# Designing a minibinder against an EthD domain-containing protein

The target is an EthD domain-containing protein from Agaricineae.

Target sequence: MGTRGLIGFIIRGQRHGSYNHGDSYPSHLGKYIKEFILSLTPEEYDTMARLVNEIIWFDPTSTPSPELQDRYQRAGFADLRVSEKRLSDWYCLLYKTQGAAALPAIKSGELQHMPESTDFLEDGLFCEWAYFIDFENKKLETWKNGELLGELPFEKLVV

Starting binder sequence: GPLTAEERLAAVVDEAARTGRWDEVDEVIDELLADDDRVLDLFFAKTPRRSGRLYDELKRRAQQ

All structures here are computer models, and every binding outcome is predicted from them rather than measured.

## Round 1

How does the starting binder fare with R38I, F44Y and K46Y, all in helix 3?

Result: Predicted affinity is much lower, with no reliable binding pose. Binder F44 had packed against target R4, Y19, F120 and F126, while K46 formed a salt bridge with target D89. A hydroxyl in that largely aromatic patch or the lost charge could be responsible. Binder R38 had no steady contact.

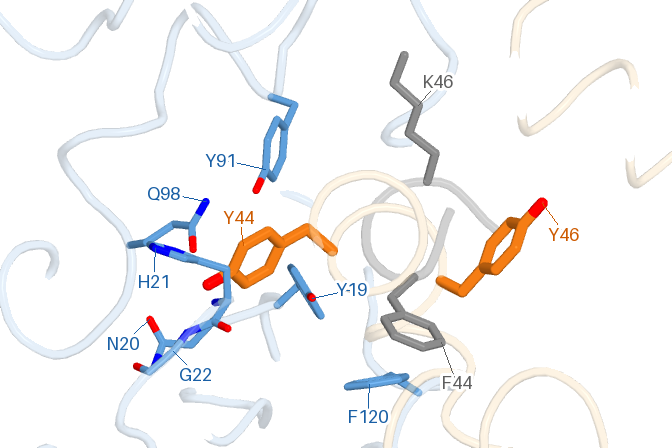
F44Y and K46Y overlaid near target Y19, Y91 and F120, with old side chains gray, new ones orange and target residues blue. Only one of the repeated predictions is pictured each time, with dashes for its possible hydrogen bonds; the text goes by what most predictions agree on, which may be fewer bonds.

## Round 2

What happens with D41L in helix 3, plus R49H and S51K in helix 4?

Result: The calculation strongly disfavors them and cannot place the binder with confidence. Binder D41 had a salt bridge to target R4 and a hydrogen bond to target Y19, and leucine can make neither. The other mutations put at risk the salt bridge from R49 to target D119 and the hydrogen bond from S51 to target D123.

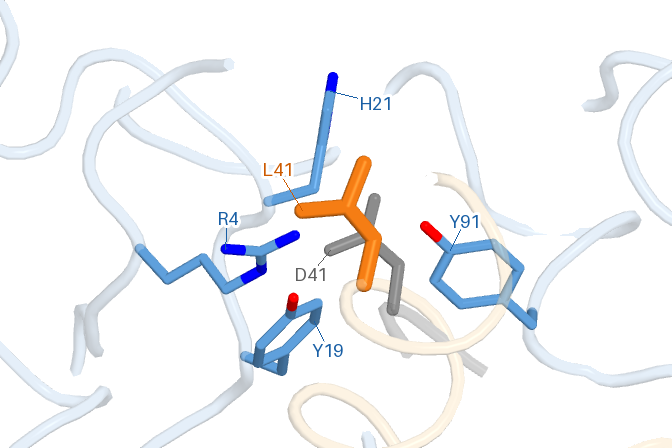
D41L overlaid beside target R4, Y19 and H21.

## Round 3

Do D41H, F44M and S51A improve on the starting design?

Result: No, predicted affinity is lower. The pose shifts, and binder H41 hydrogen-bonds to target H21 instead of engaging R4 and Y19. M44 still touches target R4 and Y19 but misses F120 and F126, and A51 has no steady partner. Binder D37 also loses its salt bridge to target R4. New packing, including binder L42 against target V82 and S83, apparently cannot compensate.

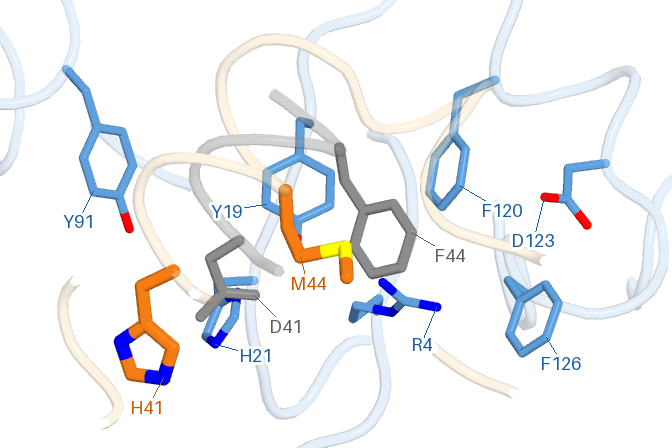
F44M and D41H with target R4, Y19, H21, F120 and F126.

## Round 4

What is the effect of R38K, L40Y and A45V in helix 3?

Result: This variant is heavily disfavored by the calculation. Binder A45 had nestled against target Y19 and Y91, with a backbone hydrogen bond to target S117. Branched valine may not fit there, though no dependable pose emerges to show it. Binder L40 had only grazed target R4, and tyrosine adds bulk there too.

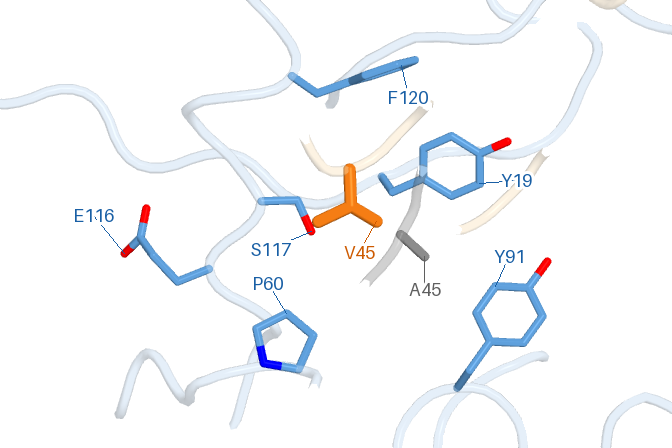
A45V overlaid among target Y19, Y91 and S117.

## Round 5

How do D41E and A45Q compare with the starting residues?

Result: Predicted affinity falls, and the binder's placement is uncertain. Glutamate keeps the charge at position 41, but its extra length may spoil the geometry with target R4 and Y19. Glutamine puts a long polar chain where alanine lay against target Y19 and Y91. Either could explain the loss.

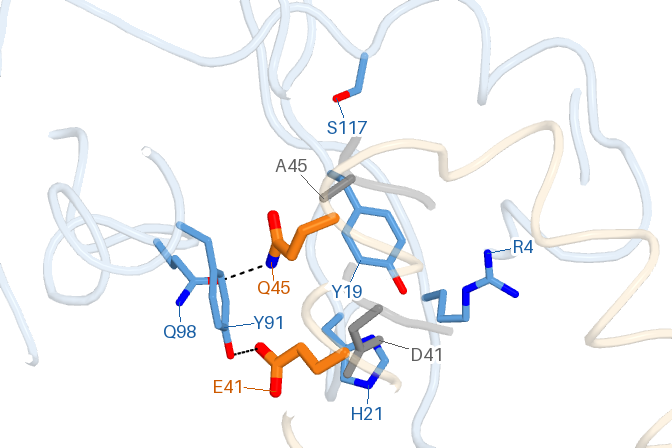
A45Q and D41E near target R4, Y19 and Y91.

## Round 6

What follows from D37W in the loop before helix 3, together with A45Y and P48Q?

Result: The calculation disfavors the combination and offers no trustworthy pose. Tryptophan cannot replace the salt bridge from binder D37 to target R4, and tyrosine is far larger than A45. Glutamine also displaces the compact ring of P48, which had rested on target S117, D119 and F120.

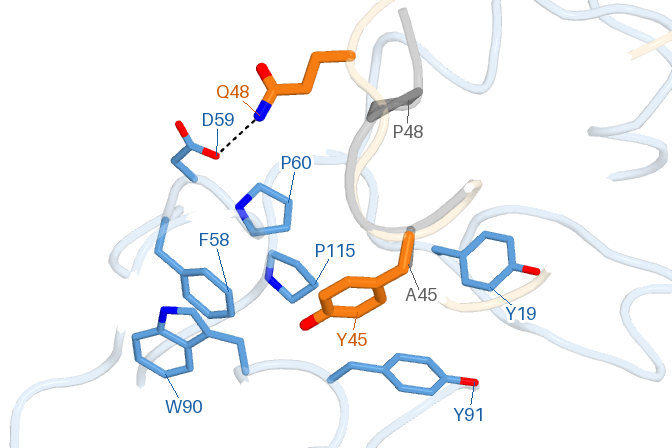
A45Y and P48Q with target Y19, P60 and Y91.

## Round 7

Does the binder benefit from F44K and S51A?

Result: No, predicted affinity is far lower, and the model finds no convincing arrangement. Lysine brings a positive charge to a site lined by aromatic rings and the positive target R4, a likely mismatch. Alanine also lacks the hydroxyl that let binder S51 hydrogen-bond to target D123.

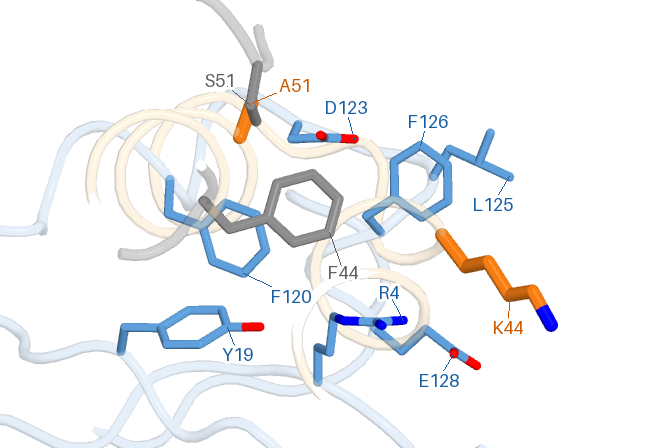
F44K and S51A overlaid near target R4, F120, D123 and F126.

## Round 8

What do A45G and K46R in helix 3 do alongside G52L in helix 4?

Result: They are strongly disfavored by the calculation, leaving the pose unresolved. Glycine removes the methyl group facing target Y19 and Y91 and tends to loosen helices. Arginine keeps the charge of binder K46 but may fit differently around target P60 and D89. Binder G52 had only brushed target D123, so leucine's effect is hard to judge.

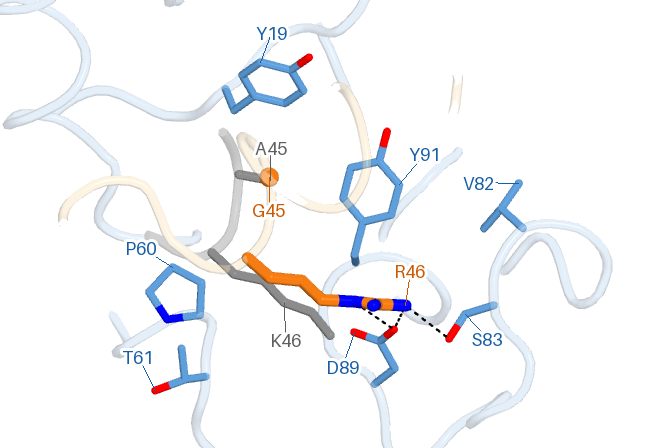
K46R and A45G with target Y19, P60, D89 and Y91.

## Round 9

How does the neighboring pair A45E and K46L perform?

Result: Predicted affinity drops sharply, with no well-defined complex. Glutamate would press a charge against the rings of target Y19 and Y91, while leucine gives up the salt bridge to target D89. The starting sequence is still the working design.

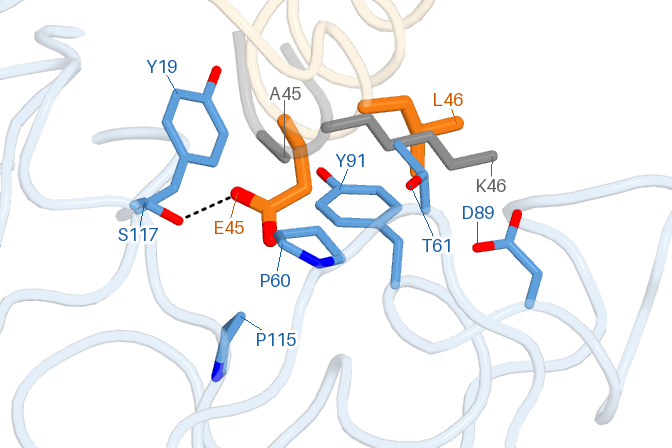
A45E and K46L near target Y19, D89 and Y91.

## Round 10

What happens with E24N in a loop, F44L in helix 3 and R53E in helix 4?

Result: Predicted affinity is much higher, and this variant becomes the working design. Binder L44 packs against the same target residues as phenylalanine did: R4, Y19, F120 and F126. Positions 24 and 53 have no steady target contact before or after.

Elsewhere, binder L40 gains packing on target F126, and R38 on target V82. On the other hand, binder R49 loses its salt bridge to target D119, P48 leaves target S117, and E6 approaches the like-charged target E84. The smaller leucine may let the helix settle better, but the contacts do not clearly explain so large a gain, and no mutation can be credited alone.

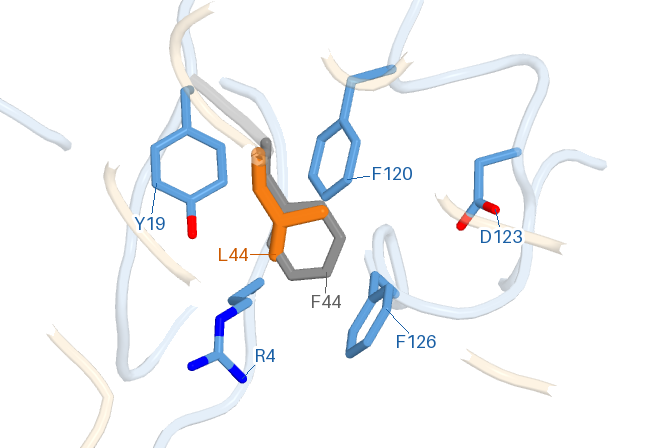
F44L among target R4, Y19, F120 and F126.

## Round 11

How does the new working design respond to D37Q and G52V?

Result: The calculation strongly disfavors the pair, and no reliable pose remains. Neutral glutamine cannot keep the salt bridge from binder D37 to target R4. Valine adds bulk where G52 lightly touched target D123 and L125. This round cannot separate the two effects.

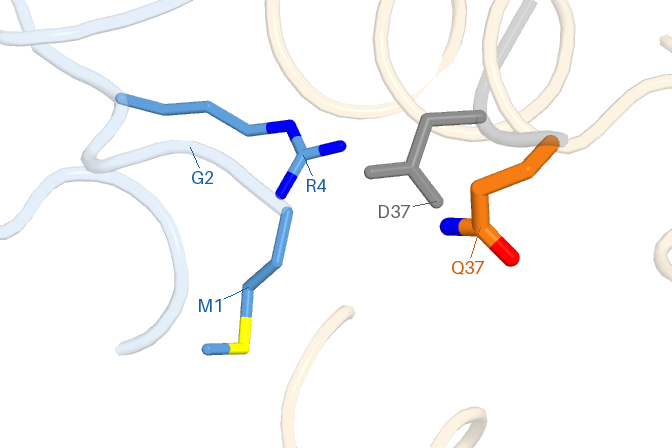
D37Q overlaid near target M1 and R4.

## Round 12

What comes of V39T and L42Y in helix 3, with D56E in helix 4?

Result: Predicted affinity is far lower, and the binding mode is uncertain. Binder L42 had packed on target Y91, where a longer, rigid tyrosine may be hard to accommodate. The other positions offer fewer clues: V39 had no steady contact, and D56 only skimmed target L125.

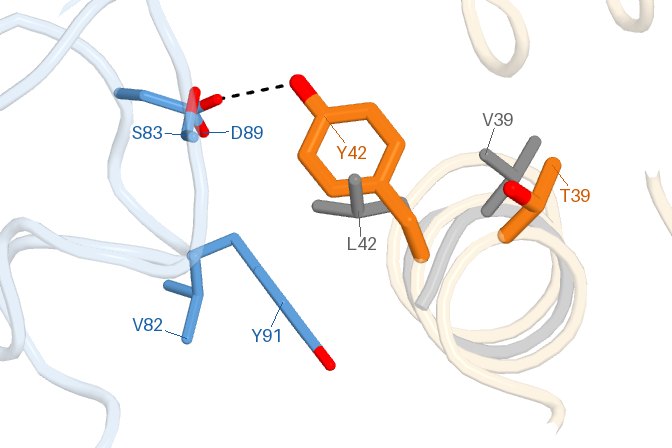
L42Y and V39T with target V82, S83, D89 and Y91.

## Round 13

Are the conservative mutations D41N, L44V and Y55F tolerated?

Result: Together they are heavily disfavored by the calculation, which settles on no credible pose. Asparagine has aspartate's shape but lacks the charge that pairs with target R4. Valine may be too short to reach across target Y19, F120 and F126. Phenylalanine retains the ring that binder Y55 laid against target L125 and F126, so it seems a less likely cause.

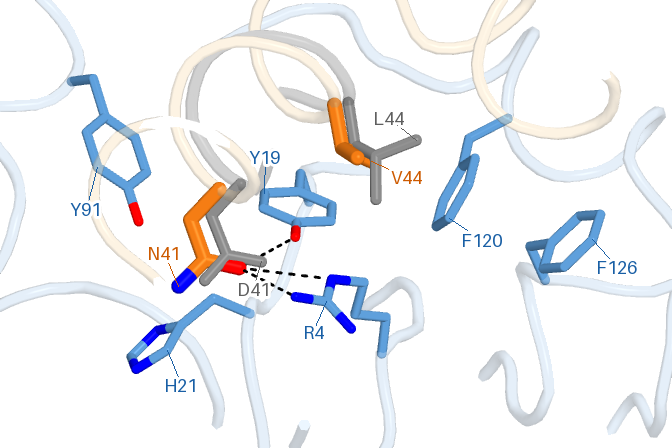
D41N and L44V near target R4, Y19, F120 and F126.

## Round 14

How does L33I in helix 2 fare when combined with D37Q and L42Y?

Result: Predicted affinity is much lower, without a dependable placement. The variant again gives up the salt bridge to target R4 and enlarges the side chain facing target Y91. With both suspects present, little can be learned about binder L33, which had no steady target contact.

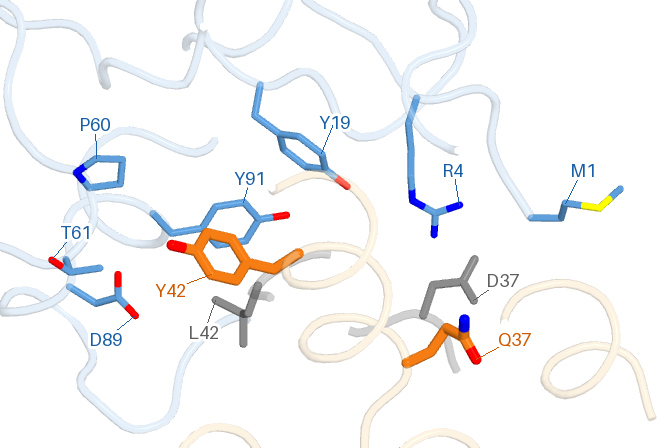
L42Y and D37Q overlaid near target R4 and Y91.

## Round 15

What is the effect of R8E in helix 1 with L42Y and K46T?

Result: The calculation weighs heavily against this set, and the pose is unclear. Threonine is short and neutral, unlike binder K46, which packed on target P60 and paired with D89. R8 had no steady contact. L42Y has now appeared in three disfavored variants, which suggests a poor fit against target Y91 without proving it.

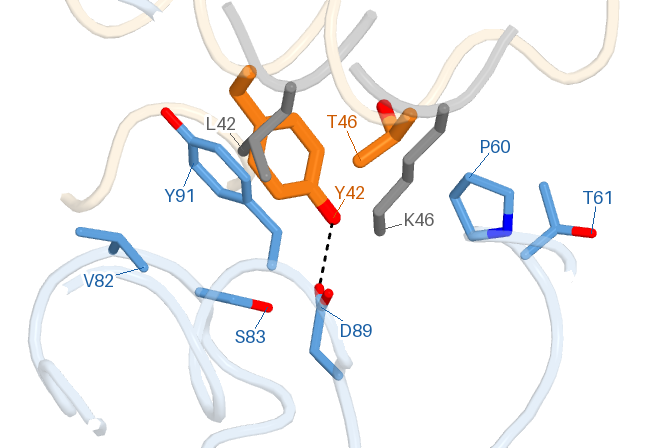
L42Y and K46T beside target P60, D89 and Y91.

## Round 16

What do the loop mutations T4D and D37A do to the working design?

Result: Predicted affinity falls steeply, and the binder cannot be positioned confidently. Binder T4 had packed against target K85, which aspartate might in principle attract. Alanine, however, removes the salt bridge to target R4, a loss shared by every variant tried at position 37.

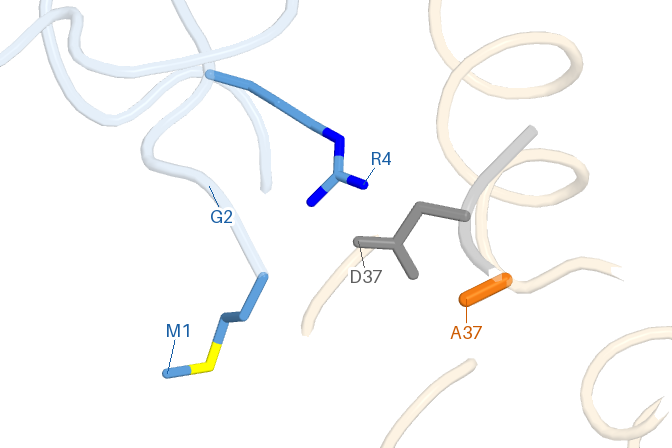
D37A overlaid near target M1 and R4.

## Round 17

How do E6S and E7Q in helix 1 perform with S51R in helix 4?

Result: They are strongly disfavored by the calculation, with no convincing complex. Serine removes a negative charge near target E84 and D89, which might help, but glutamine forfeits the salt bridge from binder E7 to target K85. Arginine could pair with target D123, yet may be too large for the space where S51 made its hydrogen bond.

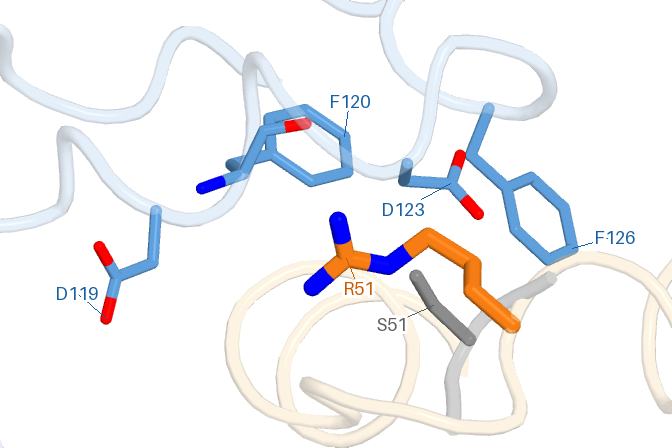
S51R overlaid near target D119, F120 and D123.

## Round 18

What happens with I29L in helix 2 and G52V in helix 4?

Result: Predicted affinity is higher, and both mutations join the working design. Binder V52 packs on target E122 and D123, where glycine made only glancing contact with D123 and L125. Binder Y55 gains packing on target D123 and G124 and leaves F126, while K46 comes near the like-charged target K85.

Valine plausibly fills spare room, although I29L, which has no steady target contact, may contribute through the binder's core. Since G52V is accepted here, D37Q becomes the likelier cause of the loss in round 11.

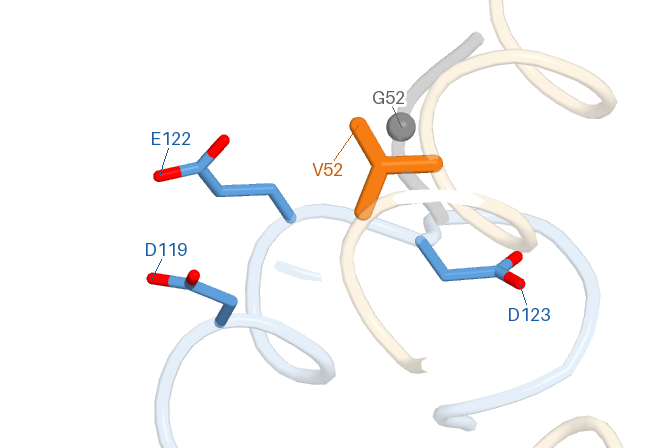
G52V in superimposed designs, near target D119, E122 and D123.

## The final design

The best design overall comes from round 18 and carries E24N, I29L, F44L, G52V and R53E. Its predicted affinity is much higher than that of the starting binder, and its interface is modeled with confidence.

Final binder sequence: GPLTAEERLAAVVDEAARTGRWDNVDEVLDELLADDDRVLDLFLAKTPRRSVELYDELKRRAQQ

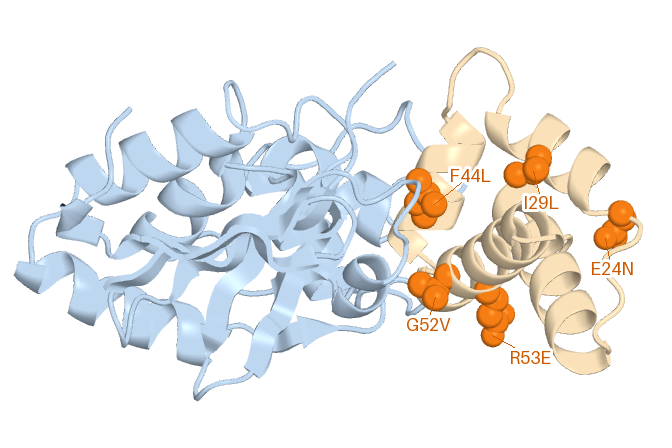
The final complex, with the target pale blue, the binder pale orange and side chains that differ from the start as orange spheres.

## What this target wants from a binder

Because mutations always came in groups, these preferences are inferences. The predictions favor a nonpolar center on helix 3. Binder L44 lies against target R4, Y19, F120 and F126, with L33 and L40 also touching F126. Binder L42 meets target Y91, and the small A45 fits against target Y19 and Y91. Phenylalanine also packs at position 44, but variants with tyrosine, methionine, lysine or valine there were disfavored.

Around this center, the predictions favor matched charges: binder D37 and D41 for target R4, K46 for target D89, and E7 for target K85. D41 also hydrogen-bonds to target Y19. On helix 4, they favor compact residues, with P48 against target F120, S51 hydrogen-bonded to target D123, and V52 against target E122 and D123. Binder Y55 covers target D123 to L125, and R49 again pairs with target D119 in the final model.

The calculations argue against removing either aspartate, making position 45 larger or smaller, placing tyrosine at 42, or replacing K46 or S51. Even D41E and K46R appeared only in disfavored variants, so side-chain shape may matter as much as charge.